Researcher: The target is glutathione peroxidase from Bacilli.

Target sequence: MPNLYDFTVKAQDGSDISLVDYKEKVVLVVNTATKCGLTPQYQALQALYDTYHDKGFEVLDFPCNQFLNQAPGDAEEINHFCSLTYHTTFPRFAKIKVNGKDADPLFTWLKEEKSGPLGKRIEWNFTKFLIDQNGQVIKRYSSKTDPKLIEEDLKALLG

Starting minibinder: DEDLSEEELDESIVRYAKEVKPSTMDELGEAISELFRRAYLLAKKRGKDVTEDDLDDELEEILNEGNVSLVFIADALRDFVR

Modeller: All structures and outcomes here are computed predictions, not measurements.

Researcher: The first candidate is S33R/F36Q. In the binder's second helix, S33 hydrogen-bonds to target R121 and the backbone of target E123, while F36 rests against R121. What happens?

Modeller: It ranks lower than the starting design, which remains our reference. No reliable bound arrangement emerges. Arginine may be repelled by target R121, and glutamine may pack less well than a ring, but the effects cannot be separated.

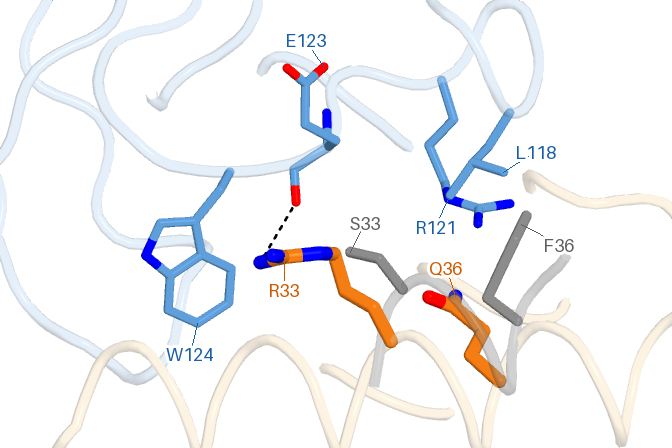
S33R/F36Q, with old side chains in gray, new ones in orange, and target L118, R121, E123 and W124 in blue. Here and below, any dashes link polar atoms that lie close in one sampled model; the description keeps to bonds found in a majority of the models.

Researcher: What about S33I/E52K? It replaces the same serine, plus a third-helix glutamate that only grazes target K120 and R121.

Modeller: Predicted affinity is far lower, and the binder's placement is uncertain. Isoleucine cannot make serine's side-chain hydrogen bonds, and lysine brings positive charge toward two basic target residues. Either could contribute.

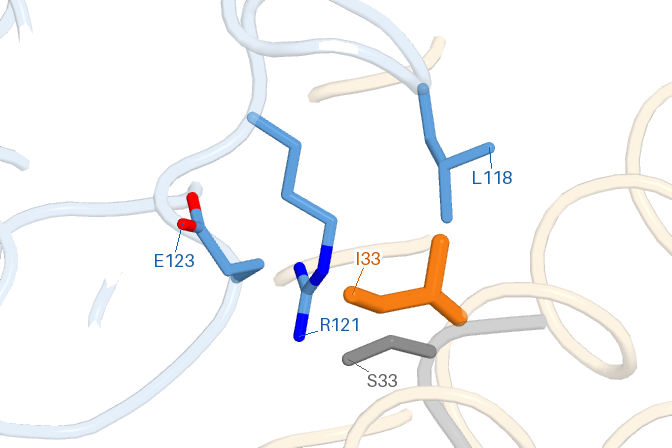
S33I beside target L118, R121 and E123.

Researcher: F36Y/D54K changes the ring against target R121 and an aspartate that forms a salt bridge with target K101.

Modeller: That pair is computed to be unfavorable, with no trustworthy geometry to inspect. Reversing the charge opposite K101 plausibly turns attraction into repulsion, though tyrosine's hydroxyl may also fit poorly.

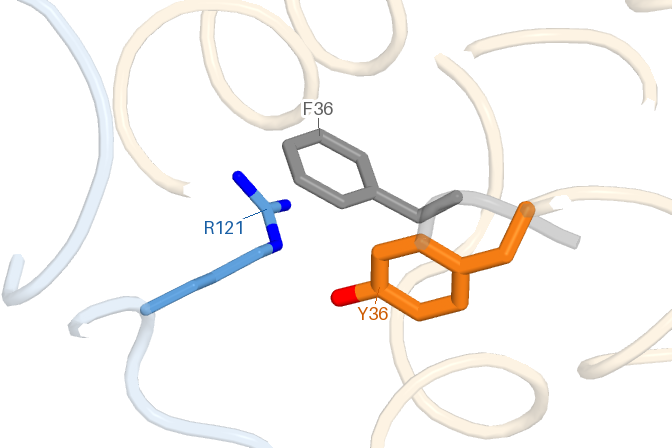
F36Y next to target R121.

Researcher: How does D53S/E60L fare? Binder D53 lies against target G100 and K101, and binder E60 makes a salt bridge with target K97.

Modeller: It ranks about level, so the reference stays. S53 still touches K101, and L60 settles against target Q66 and N99. Elsewhere, binder I32 gains contact with target W124, while binder S33 loses its bond to target E123. New packing may offset the lost polar contacts.

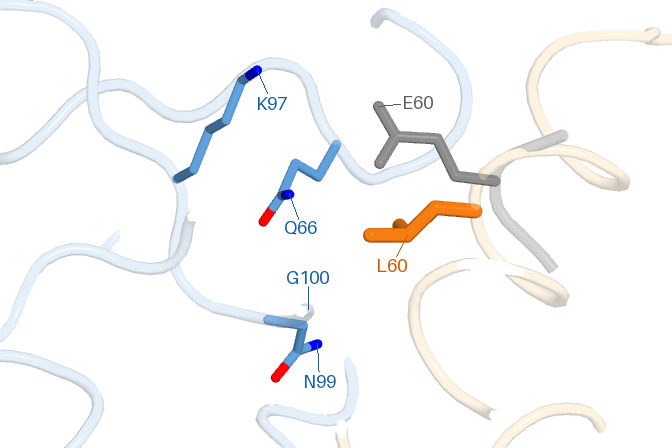
E60L with target Q66, K97, N99 and G100.

Researcher: And E52N/D53Q, replacing the acid at the edge of target K120 and R121 and the one against target G100 and K101?

Modeller: The modelled interface deteriorates sharply, leaving no dependable binding mode. Removing two negative charges may weaken attraction to this basic patch.

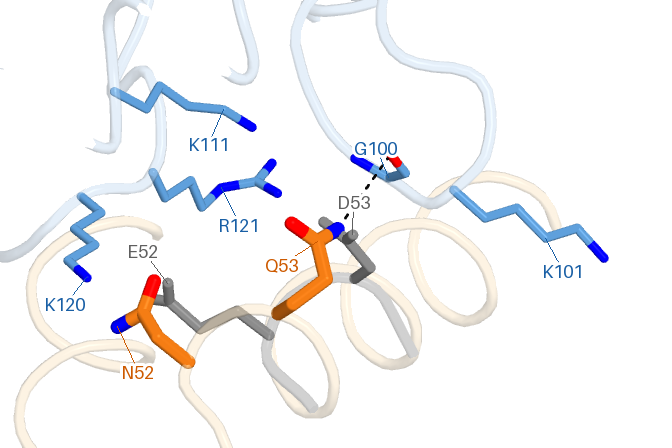
E52N/D53Q among target G100, K101, K111, K120 and R121.

Researcher: D53S/D56R revisits the aspartate against target G100 and K101. It also replaces binder D56, which touches target N99 and forms a salt bridge with target R121.

Modeller: This ranks far lower, and the binder cannot be placed with confidence. D53S is tolerated alongside E60L, so I suspect repulsion between the new arginine and R121, although D56R is not tested alone.

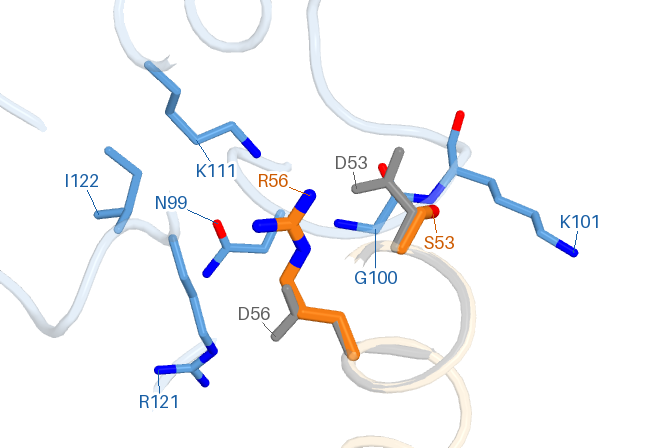
D53S/D56R overlaid on the reference pose, with target N99, G100, K101, K111, R121 and I122.

Researcher: Next is D26A/L59F. Binder D26 touches target G37 and L38 and hydrogen-bonds to the L38 backbone and target W124. Binder L59 just brushes target R121.

Modeller: Predicted affinity is essentially unchanged, and the candidate is not kept. A26 touches target K144, and F59 leans on R121, while binder M25 and L28 lose contact with target L68. The gains and losses seem to cancel.

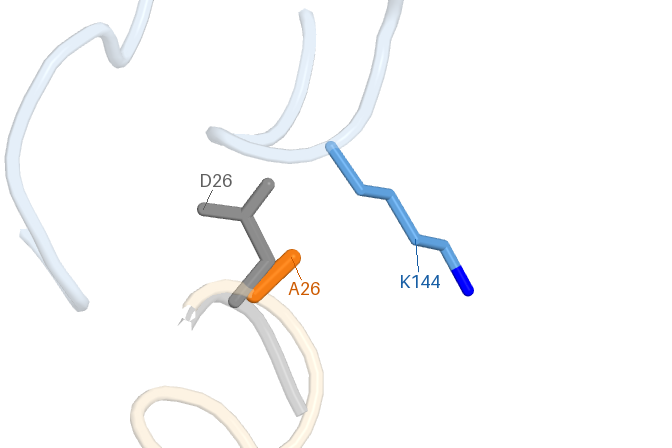
D26A near target K144, with the old binder overlaid on the new pose.

Researcher: What does I32L/D56V do? Binder I32 sits against target L68, and D56 is again the partner of target N99 and R121.

Modeller: It is computed to be strongly unfavorable, with no convincing complex. Valine cannot form the salt bridge, so losing the acid could explain both results at position 56. Leucine's different shape may matter too.

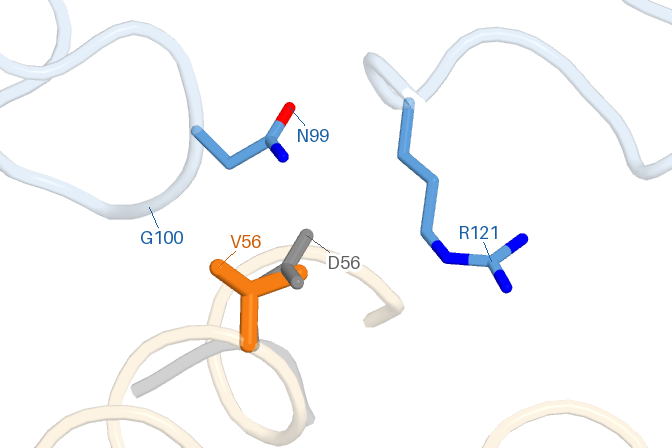
D56V with target N99, G100 and R121.

Researcher: Consider F36Y/E52P, at the ring on target R121 and the glutamate skirting target K120 and R121.

Modeller: Predicted affinity is much lower, and any new contacts are too uncertain to read. Proline removes a charge and may disturb the third helix. Tyrosine's share of the loss is again unresolved.

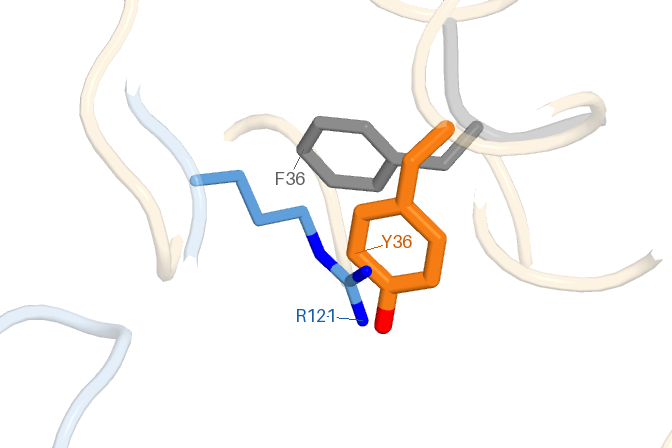
F36Y overlaid on the reference pose beside target R121.

Researcher: S33N/V68R replaces the serine bonded to target R121 and E123, plus a binder loop valine that lightly touches target L68. How does it compare?

Modeller: It ranks higher and becomes the reference. N33 keeps both hydrogen bonds, while binder R68 only skims target L68 and N69. Binder D53 gains a bond to the target G100 backbone, though binder D26 and E30 lose some packing. Asparagine seems suited to this polar site, but the contacts do not clearly explain the gain.

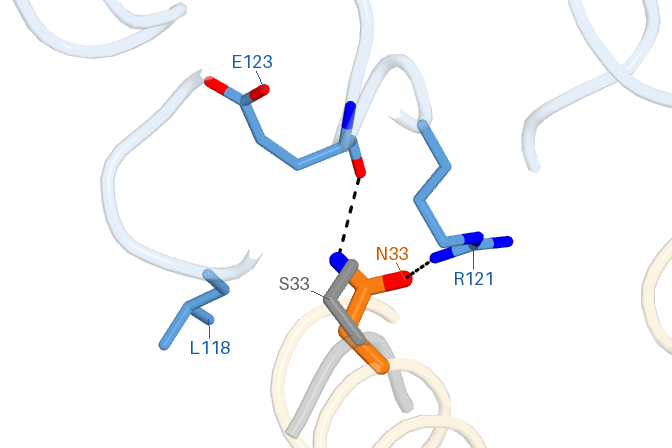
S33N facing target L118, R121 and E123.

Researcher: From there, what about D26R/E60N? Binder D26 hydrogen-bonds to target W124, and binder E60 pairs with target K97.

Modeller: The modelled interface deteriorates. R26 contacts target L38 and K144, putting two positive charges close together, and N60 hardly reaches target Q66 and N99. Repulsion and the lost polar contacts probably outweigh the added packing.

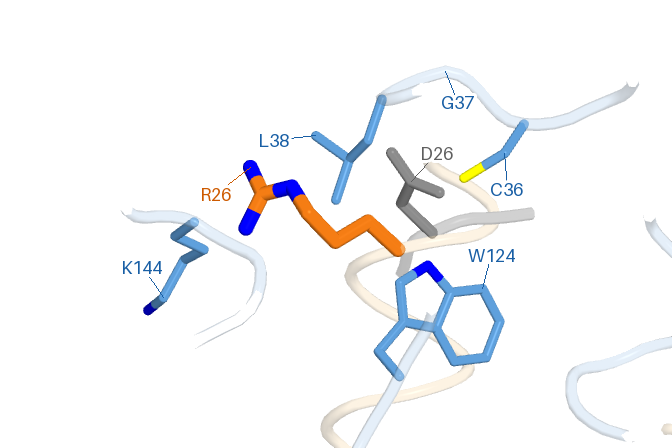
D26R with target C36, G37, L38, W124 and K144.

Researcher: M25F/N33A changes a methionine lying on target L68 and the asparagine bonded to target R121 and E123.

Modeller: Predicted affinity is lower. F25 meets target C36 and W124, with a backbone hydrogen bond to W124, while A33 merely rests against E123. The new contacts may not compensate for giving up position 33's hydrogen bonds and methionine's contact with L68.

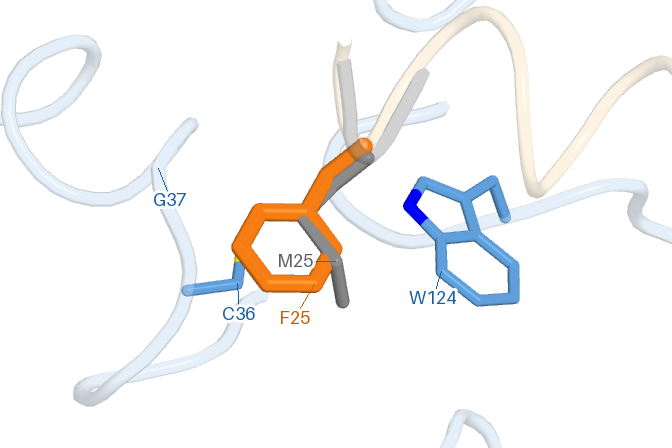
M25F near target C36, G37 and W124, with the old binder overlaid on the new pose.

Researcher: And E60D/L63E, in the third helix? Binder E60 has its salt bridge to target K97, and binder L63 touches target L68.

Modeller: This is computed to be favorable, and both changes enter the reference. The shorter D60 trades the salt bridge for packing and a hydrogen bond with target Q66, while E63 maintains contact with L68. A better fit to Q66 or extra negative charge near a basic surface could be responsible.

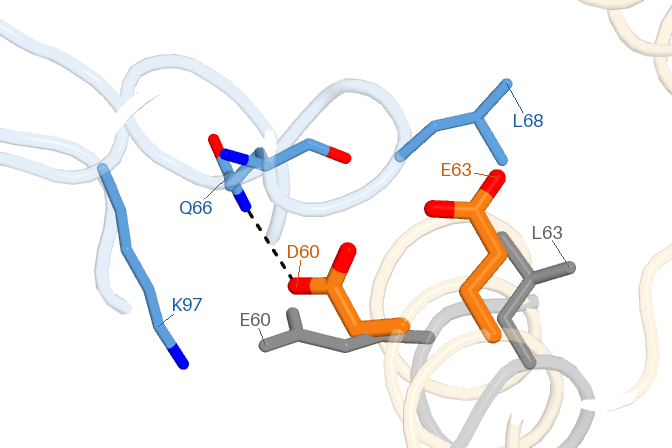
E60D/L63E alongside target Q66, L68 and K97.

Researcher: Y40H/N67I changes a second-helix residue and a loop residue, neither in consistent contact with the target. What is predicted?

Modeller: The modelled interface improves, making this the reference. Neither new side chain steadily touches the target. However, binder N64 and R68 now hydrogen-bond to target N69, and R68 presses against target L68, while binder D57 loses contact with target G100. The effect looks indirect, perhaps through loop positioning, and cannot be assigned to either change.

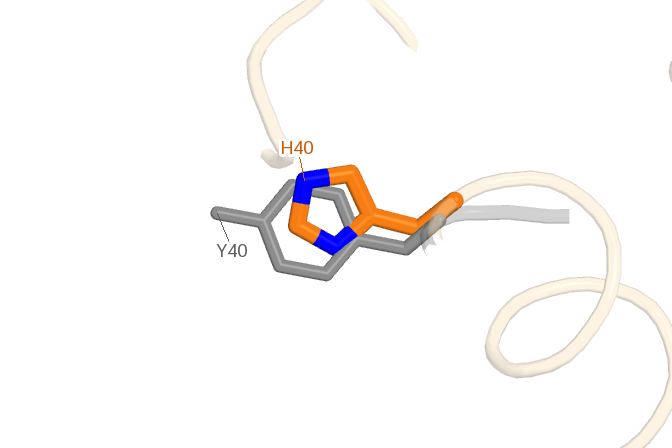
Y40H, with no target residue near enough to draw.

Researcher: What about N33T/D57F? Binder N33 bonds to target R121 and E123, and binder D57 touches target K101 and hydrogen-bonds to its backbone.

Modeller: It ranks far lower, without a credible docked structure. Phenylalanine removes both charge and hydrogen-bonding capacity beside K101, and branched threonine may not reproduce asparagine's geometry.

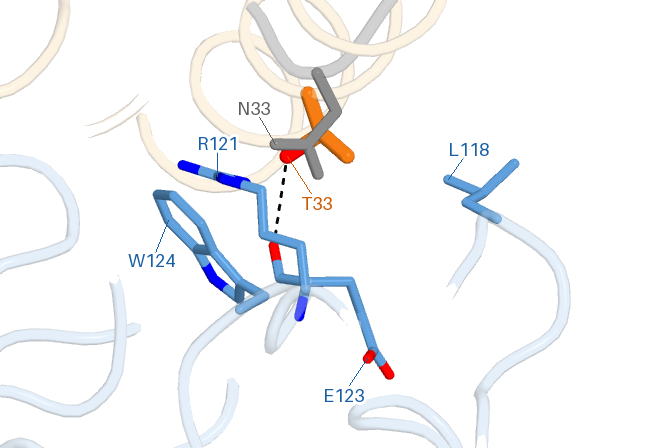
N33T with target L118, R121, E123 and W124.

Researcher: I32Y/R68Q replaces two binder residues that touch target L68. Binder R68 also hydrogen-bonds to that leucine's backbone and to target N69.

Modeller: Predicted affinity is far lower. Y32 touches target L68 and W124, but Q68 makes no lasting contact. Binder D26, E63 and N64 lose their hydrogen bonds to target W124, L68 and N69 respectively, although binder D60 gains a salt bridge with target K97. The bulkier ring, the missing arginine or both may unsettle this network.

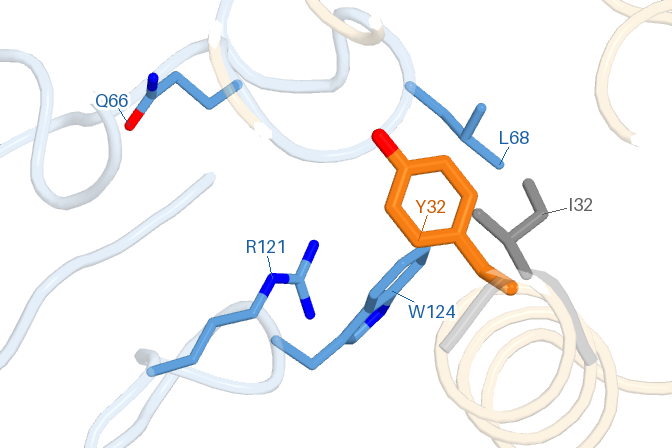
I32Y among target Q66, L68, R121 and W124.

Researcher: Which design is best overall?

Modeller: The one carrying S33N/V68R, E60D/L63E and Y40H/N67I. It ranks far higher than the start, and its interface is predicted with confidence.

Final sequence: DEDLSEEELDESIVRYAKEVKPSTMDELGEAINELFRRAHLLAKKRGKDVTEDDLDDELDEIENEGIRSLVFIADALRDFVR

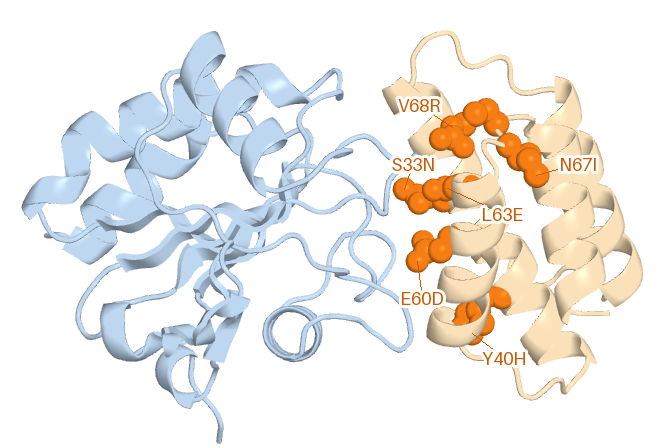
The final complex, with the target in pale blue, the binder in pale orange and side chains that differ from the start as orange spheres.

Researcher: What does this target want from a binder?

Modeller: The predictions favor an acidic third helix facing the target's basic loops. Binder D56 pairs with target R121, while binder D53, D54 and D57 gather around target K101. On the second helix, they favor asparagine at 33, hydrogen-bonding to target R121 and E123, and phenylalanine at 36 against R121. Binder D26 and E30 add polar links to target W124 and K144.

Around target L68, the favored design combines nonpolar packing from binder M25, L28 and I32 with hydrogen bonds. Binder D60 bonds to target Q66, binder E63 and R68 to the target L68 backbone, and binder N64 and R68 to target N69. Binder H40 and I67 are favored as a pair despite making no steady contact.

Because the changes come in pairs, rules for single positions remain inferences. Still, the predictions argue against placing positive charge opposite target K101, R121 or K144, removing the acids at binder positions 52, 54, 56 and 57, or giving up the hydrogen bonds at binder positions 33 and 68, even when a larger ring adds packing nearby.